Client: A tryptophan stands out on a strand of my target, a 4,5-dioxygenase from Bacterioplanes sanyensis, and my binder is a nanobody directed at that site.

The target sequence is: MIREDFHAHVYFDLEAIDTARQVNQQAIEQLACARISTLREREVGPHTKPMFEVVFATENREHVVQWLEQNRQGLSVLVHPVTDDDYLAHTDGAVWLGQPLALKLETLR

The starting nanobody is: EVQLVESGGGLVQAGGSLRLSCVASGIGASLANMAWYRQPPGNERDWVATINTLLTTYADSVKGRFTVSRDNAKNTLYLQMNSLEPEDTATYYCWDVTREIWGQGTLVTVSS

Folding the sequences together gives this model.
């Protein structure tokens, strides 16, 4: 069982869905320490672009983040902790790999 | 509140170098999560680089030529630009990612 301590969201535009599929498949094959979702091809929750989700435990954070930086192929990634305060987790508690994207923060209040 | 002021822009020949500064001031100012953007004349703002507590990332068009650094003691973010090309001509902005605050911008013109 993989503890849900962190989420990473890998965002893509629909025009780049083939890149996202490739990154998603590589993550499934190479990140045994993480749970990898399927692609969500529309906006969900606070997310303003299609994305897939990477779930991992704290002890694996450095490895997962390094892997994502090396393999995201230019896609933006949000890494945030899973805590009782979702708003804080997605703002002060979060880091971006690549270009930061807008979030629908009002959905987290 | 927090203010960001860019400086160091100017006219430079292609192949040249320039170092931009972004000074953060005000209560709660922090350089922990920052980005550089640029807006070429008549175009939209383009992402250049992001720096946070884990790593620095760059747009493909500037990798190997631009370097971001910061001096937390001076609350100053830097953008070192080398091997400048005419397509690097733009107004450069720093951006506080967490607070969603833009600086006023500094113009860089690269002549051929």
């Amino acid at each position: 069982m993989i503890r849900e301590d962190f989420h990473a969201h890998v965002y893509f535009d629909l025009e780049a869905i083939d890149t996202a599929r490739q990154v998603n498949q590589q993550a499934i094959e190479q990140l045994a320490c993480a749970r990898i979702s399927t692609l969500r091809e529309r906006e969900v929750g606070p997310h303003t672009k299609p994305m897939f989700e990477v779930v991992f435990a704290t002890e694996n954070r450095e490895h997962v983040v390094q892997w994502l930086e090396q393999n995201r192929q230019g896609l933006s990634v949000l890494v945030h902790p899973v805590t009782d305060d979702d708003y804080l987790a997605h703002t002060d508690g979060a880091v971006w790999l690549g270009q930061p994207l807008a979030l629908k923060l009002e959905t987290l209040r | 509140e927090v203010q960001l002021v860019e400086s160091g822009g100017g006219l430079v020949q292609a192949g040249g170098s320039l170092r931009l500064s972004c000074v953060a001031s005000g209560i709660g100012a922090s350089l922990a999560n920052m980005a550089w953007y640029r807006q070429p004349p008549g175009n939209e703002r383009d992402w250049v680089a992001t720096i946070n507590t884990l790593l620095t990332t760059y747009a493909d068009s500037v990798k190997g030529r631009f370097t971001v650094s910061r001096d937390n003691a001076k609350n100053t973010l830097y953008l070192q630009m080398n091997s400048l090309e005419p397509e690097d001509t733009a107004t450069y902005y720093c951006w506080d990612v967490t607070r969603e605050i833009w600086g006023q911008g500094t113009l860089v013109t690269v002549s051929s």

Numbering runs sequentially along each chain, with no antibody scheme, and all substitutions are in the nanobody. Where does it sit?

Consultant: Along the strand bearing the target's Trp96 and the loops at either end. Nothing here is measured: all structures and outcomes are computed predictions. Each variant is compared with the reference, the best design so far.

Client: Does the variant with Thr50→Ser, Asn52→Val and Leu55→Lys in CDR2, plus Val97→Glu in CDR3, lose or gain affinity?

Consultant: It is predicted to lose a great deal, and has no reliable pose. In the reference, Thr50 and Asn52 hydrogen-bond to the target's backbone at Gly98 and Trp96, while Leu55 and Val97 lie against its Leu97 and Pro100. Charging those greasy contacts may hurt, but no substitution is isolated.

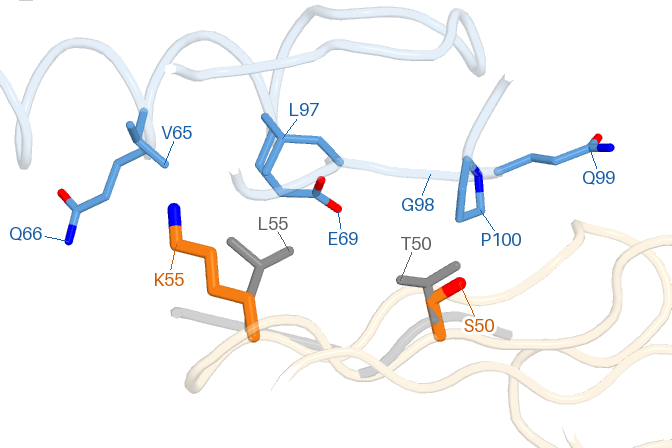
Leu55→Lys and Thr50→Ser laid onto the earlier pose, with old side chains gray, new ones orange, and target residues, including Glu69, Leu97 and Gly98, blue. Dashes in these pictures mark polar contacts in a single prediction; the text follows the consensus of the predictions, so the two can differ.

Client: If I introduce Thr50→Leu alone, does binding go down?

Consultant: Yes, predicted binding drops sharply, with no dependable pose. Leucine lacks the hydroxyl that can bond to the target's Gly98 backbone, and presumably nothing in this design compensates.

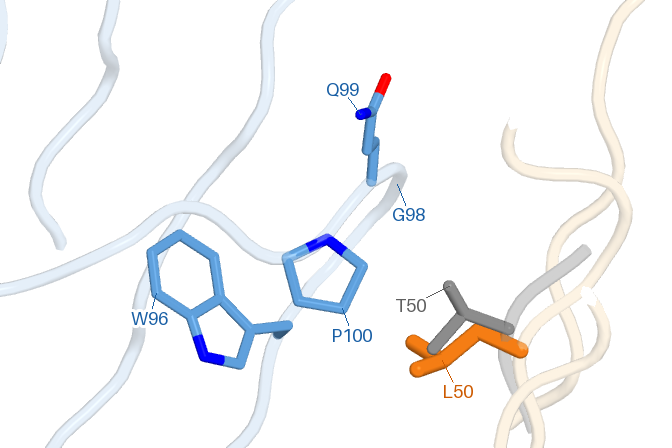
Thr50→Leu beside the target's Trp96, Gly98 and Pro100.

Client: Does the variant with Leu54→Met in CDR2 and Thr98→Ile in CDR3 lose affinity?

Consultant: No, it gains predicted affinity and becomes the reference. The longer, flexible methionine keeps leucine's contact with the target's Val95 and also reaches Arg61 and Val65. Isoleucine keeps threonine's contact with the target's Asp92 and adds Thr91. Either could be responsible.

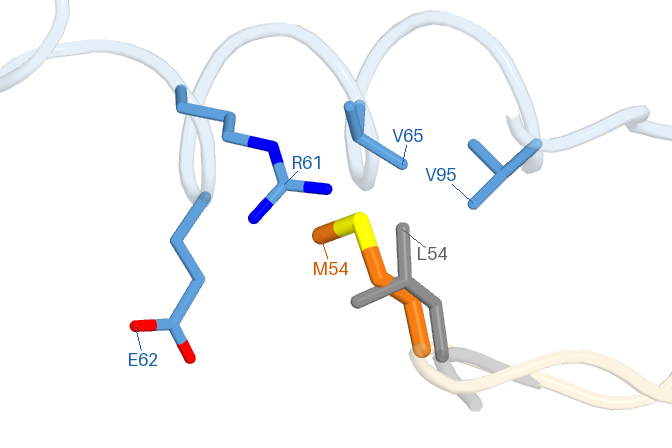
Leu54→Met near the target's Arg61, Val65 and Val95.

Client: True or false: with Ile98→Ser, the nanobody no longer binds as well as the reference.

Consultant: False; it is predicted to bind better, so serine stays. Isoleucine merely rested against the target's Thr91 and Asp92, whereas serine hydrogen-bonds to their backbone and to the Asp92 side chain. The nanobody's Asn33 also gains backbone bonds to the target's Thr91 and Ala94, and its Arg99 forms a salt bridge with Asp92. A small hydroxyl seems to suit this polar spot.

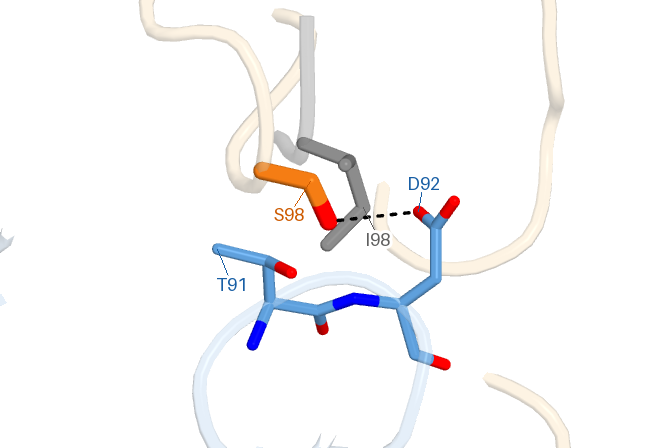
Ile98→Ser beside the target's Thr91 and Asp92.

Client: Is Thr50→Leu with Thr57→Asn, both in CDR2, likely to be harmful?

Consultant: Yes, likely harmful by the prediction, so the reference stands. Leu50 trades the bond to the target's Gly98 for packing on Trp96, Leu97 and Pro100. Asn57 keeps threonine's own Gly98 bond and adds one to the target's Glu69, which the nanobody's Leu55 stops touching. With contacts gained as well as lost, the decline has no obvious explanation.

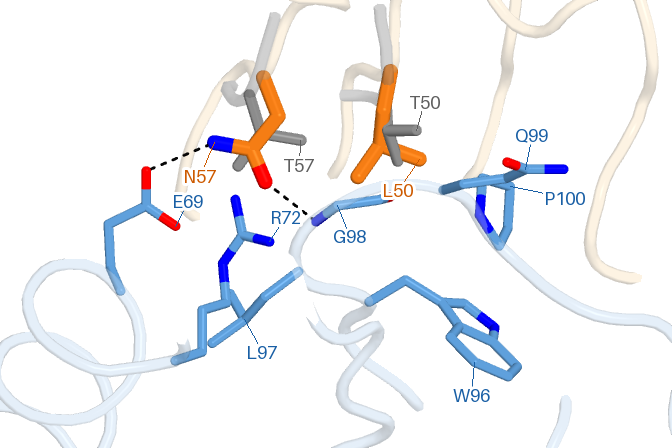
Thr57→Asn and Thr50→Leu near the target's Glu69, Trp96, Gly98 and Pro100.

Client: Tell me whether Ala32→Leu in CDR1, with Thr53→Pro, Met54→Leu and Ser98→Asn, loses or gains affinity.

Consultant: It loses heavily in the prediction. Positions 32 and 53 give up their faint contacts, and Leu54 falls short of the target's Arg61. Asn98 still bonds to the target's Asp92 side chain, but the backbone bonds from positions 98 and 33 disappear. That loss may matter, though proline could also distort CDR2.

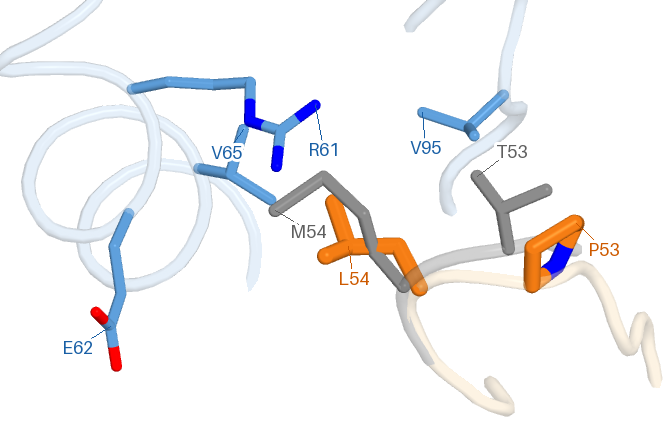
Met54→Leu and Thr53→Pro near the target's Arg61, Val65 and Val95.

Client: If I combine Asn33→Gln in CDR1 with Thr50→Leu, Leu55→Gly and Thr57→Asn, does binding go down?

Consultant: No, predicted binding goes up, and this becomes the reference. The longer Gln33 bonds to the target's backbone at Ala94 and Trp96, rather than Thr91 and Ala94, and lies against Val95. Leu50 covers the target's Trp96 and Pro100, Asn57 holds Gly98, and Gly55 gives up leucine's contacts. The nanobody's Tyr37, Trp47 and Trp95 also close around that proline. Since Leu50 with Asn57 fared worse before, Gln33, Gly55 or both apparently make the difference.

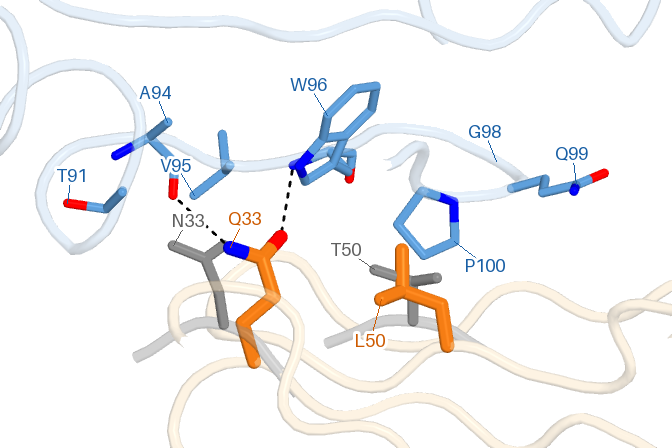
Asn33→Gln and Thr50→Leu near the target's Ala94, Val95, Trp96 and Pro100.

Client: Does the variant with Leu50→Ile, Thr53→Phe, Asn57→Ser and Val97→Phe lose affinity?

Consultant: Yes, much of its predicted affinity is lost. Ser57 keeps the bond to the target's Gly98, and the phenylalanines add packing on its Val95 and Trp96. But Ile50 only grazes Trp96 and Pro100, and the nanobody's Tyr37 and Trp95 let go of that proline. The added bulk may spoil the fit there.

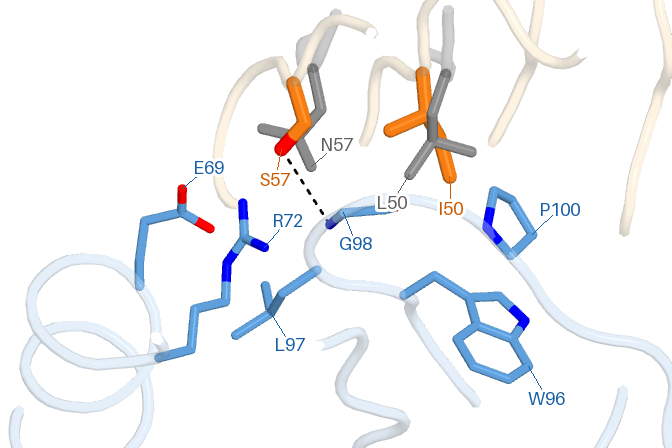
Asn57→Ser and Leu50→Ile near the target's Trp96, Gly98 and Pro100.

Client: True or false: with Ser98→Thr alone, it no longer binds as well.

Consultant: True, it is predicted to bind far less well. Threonine still touches the target's Thr91 but loses the backbone hydrogen bond, and the nanobody's Glu100 slips off the target's Leu105. The extra methyl probably keeps the hydroxyl from lining up.

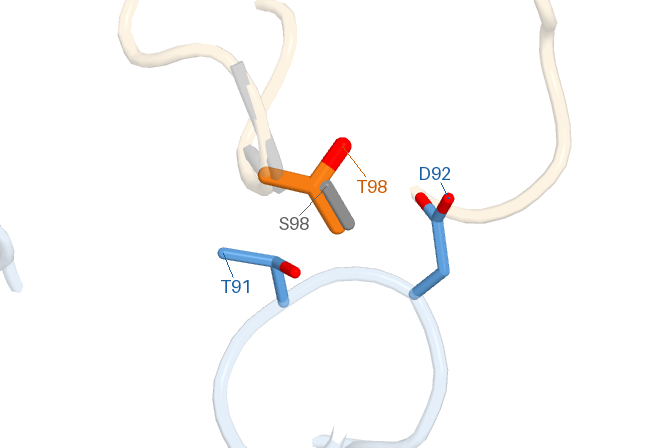
Ser98→Thr beside the target's Thr91 and Asp92.

Client: Is the combination of Gln33→Ser, Leu50→Gly, Asn57→Glu and Ser98→Thr likely to be harmful?

Consultant: Yes, very harmful in the prediction, and the nanobody docks differently. Gly50 has no side chain to cover the target's Trp96 and Pro100. Ser33 and Thr98 move to the target's Glu69, while Glu57 pairs with its Arg72. That salt bridge apparently cannot replace the backbone bonds along the strand.

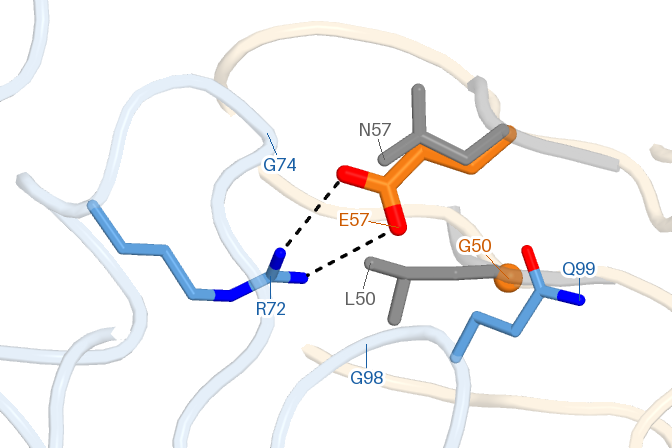
Asn57→Glu and Leu50→Gly, with the old binder laid onto the new pose, near the target's Arg72, Gly98 and Gln99.

Client: With Asn52→Trp, Thr53→Trp, Ser98→Asn and, in CDR3, Glu100→Ile, is affinity lost or gained?

Consultant: The predicted loss is large, and no trustworthy pose emerges. In the reference, Asn52, Ser98 and Glu100 bond to the target's backbone at Trp96, Thr91 and Leu103, respectively. Replacing them together may remove too much anchoring, and adjacent tryptophans could crowd CDR2.

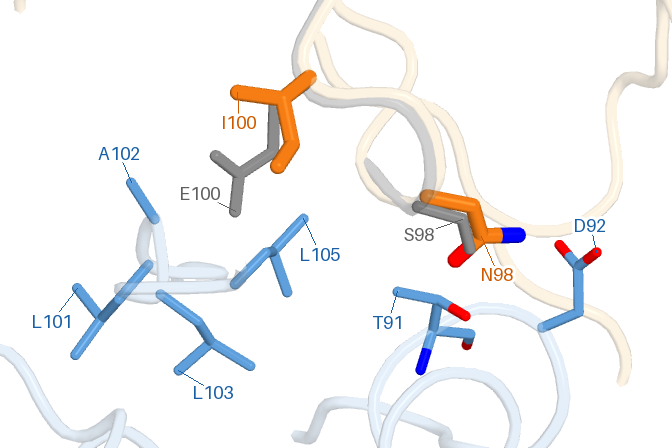
Ser98→Asn and Glu100→Ile laid onto the earlier pose, near the target's Thr91, Asp92, Leu103 and Leu105.

Client: If I introduce only Asn52→Tyr, does binding go down?

Consultant: Yes, it is expected to fall steeply, and the pose becomes uncertain. Asparagine's short amide bonds to the target's Trp96 backbone; a long aromatic side chain probably cannot do so in the same space.

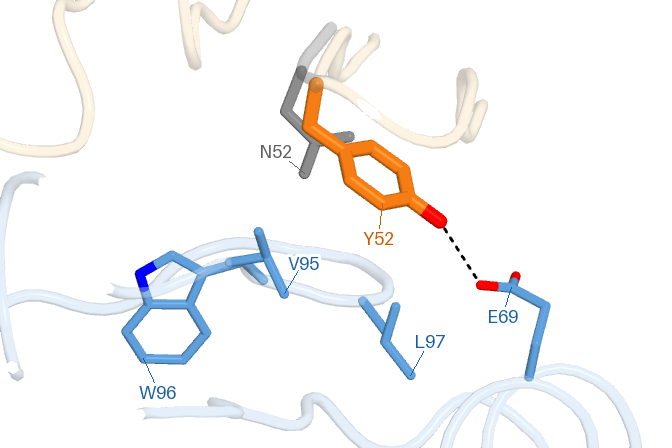
Asn52→Tyr near the target's Val95, Trp96 and Leu97.

Client: Does the variant with Leu50→Phe and Asn52→Gln lose affinity?

Consultant: Yes, a lot of predicted affinity goes. Phe50 still covers the target's Trp96 and Pro100, and Gln52 still bonds to Trp96. However, the nanobody's Gln33 shifts from the target's Val95 and Trp96 to Thr91, where Ser98 loses its bond. The larger side chains seem to keep their own contacts at their neighbours' expense.

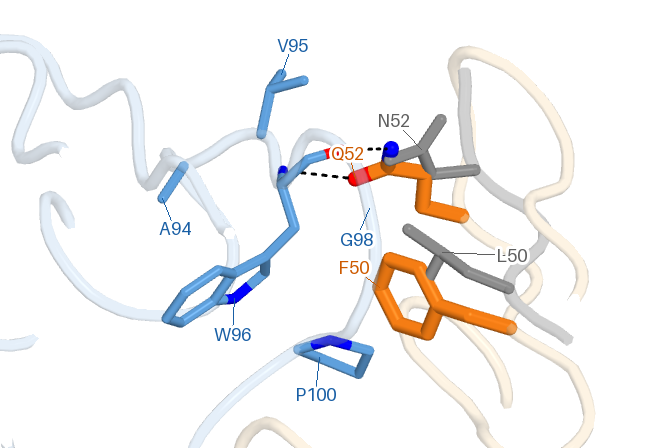
Leu50→Phe and Asn52→Gln near the target's Val95, Trp96 and Pro100.

Client: True or false: with Leu50→His, Thr53→Trp, Ser98→Asn and Glu100→Trp, it no longer binds as well.

Consultant: True, predicted binding is far weaker, with no credible pose. Histidine brings polarity to leucine's place on the target's Trp96 and Pro100, and the residues bonding to its Thr91 and Leu103 are replaced. The blame cannot be divided.

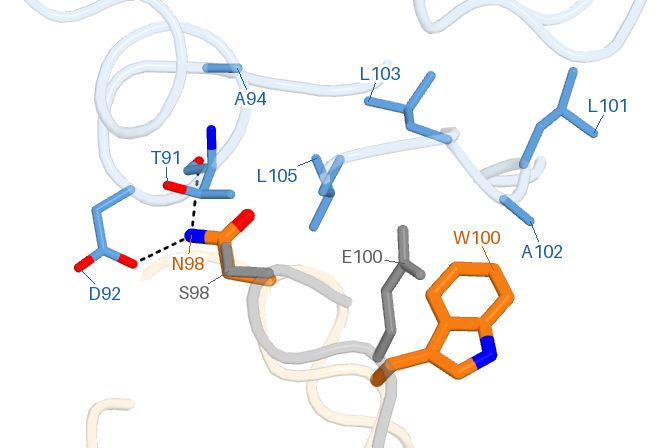
Ser98→Asn and Glu100→Trp near the target's Thr91, Asp92, Leu103 and Leu105.

Client: Is Leu50→Tyr with Asn57→Phe, Ser98→Trp and, in CDR3, Arg99→Glu likely to be harmful?

Consultant: Yes, severely so by the prediction, which settles on no pose. Large rings replace the smaller residues that met the target's Trp96, Gly98 and Thr91. Glutamate also puts a negative charge where arginine paired with the target's Asp92. Crowding and repulsion are both plausible.

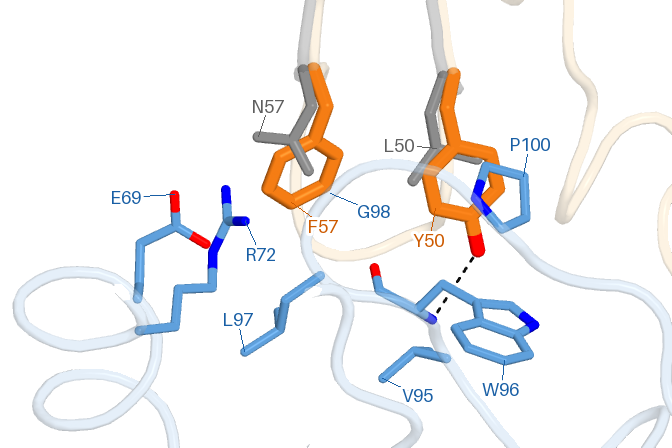
Asn57→Phe and Leu50→Tyr near the target's Trp96, Gly98 and Pro100.

Client: Does Arg99→Ser with Glu100→Phe lose or gain affinity?

Consultant: It is predicted to lose substantially. Ser99 drops the salt bridge with the target's Asp92, and Phe100 lies against its Ala102, Leu103 and Leu105 without glutamate's backbone bond. The nanobody's Ser98 and Trp95 lose contacts too. Greasy packing seems a poor exchange for these polar links.

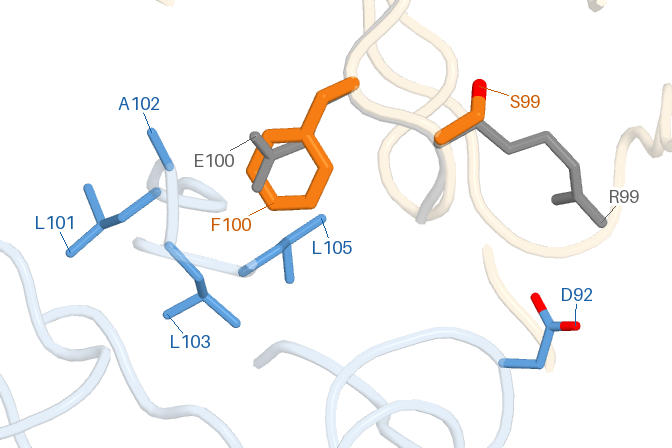
Glu100→Phe and Arg99→Ser near the target's Asp92, Ala102, Leu103 and Leu105.

Client: If I introduce Leu50→Val, does binding go down?

Consultant: Yes, predicted binding drops, though less drastically. Valine keeps the contact with the target's Pro100 but loses Trp96, presumably because it is too short to span both.

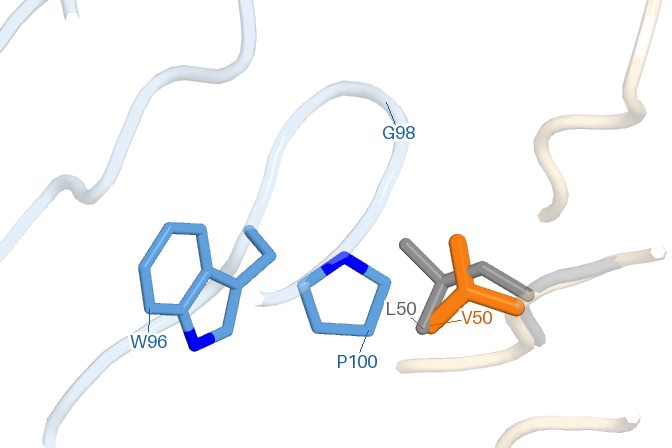
Leu50→Val near the target's Trp96 and Pro100.

Client: Does the Leu50→Asp variant lose affinity?

Consultant: Yes, the predicted loss is large, with no convincing pose. Aspartate is close to leucine in size, but burying its charge against the target's Trp96 and Pro100 is probably costly.

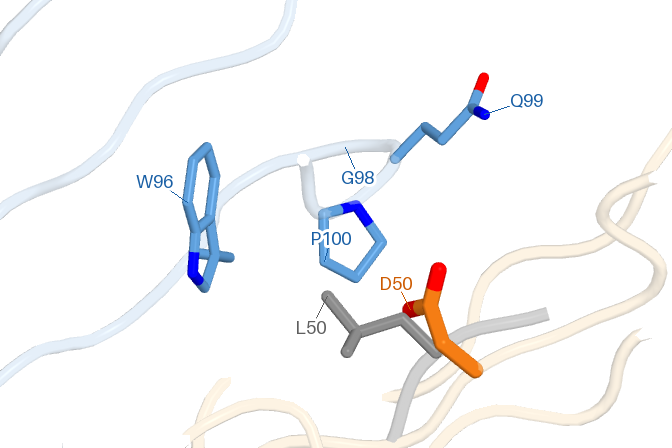
Leu50→Asp near the target's Trp96, Gly98 and Pro100.

Client: Which design comes out best?

Consultant: The one carrying Asn33→Gln, Thr50→Leu, Leu54→Met, Leu55→Gly, Thr57→Asn and Thr98→Ser. It is predicted to bind far better than the start, and its modelled interface is confident.

Its sequence is: EVQLVESGGGLVQAGGSLRLSCVASGIGASLAQMAWYRQPPGNERDWVALINTMGTNYADSVKGRFTVSRDNAKNTLYLQMNSLEPEDTATYYCWDVSREIWGQGTLVTVSS

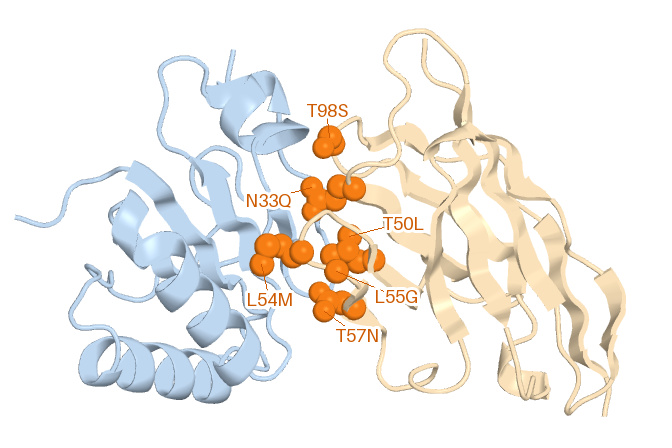
The whole final complex, with the target pale blue, the binder pale orange and side chains that differ from the start as orange spheres.

Client: So what does this target want from a binder?

Consultant: The predictions favor polar side chains of the right length for its exposed backbone. The nanobody's Gln33, Asn52 and Asn57 offer amides to the target's Ala94, Trp96 and Gly98. Its Ser98 and Glu100 bond to the target's Thr91 and Leu103, and Arg99 supplies a positive charge for Asp92.

They also favor nonpolar cover for the target's Pro100 from the nanobody's Trp47, Leu50, Trp95 and Val97, with Tyr37 bonding to the proline's backbone and Met54 resting on the target's Val95. Leucine at position 50 reaches the target's Trp96 as well, but is favored only in the company of Gln33, Gly55 and Asn57.

In that setting, single substitutions argue against shortening or charging position 50, an aromatic ring at 52, and even an added methyl at 98. Combined substitutions suggest, less firmly, avoiding bulky residues in place of the polar anchors and keeping the salt bridge to the target's Asp92.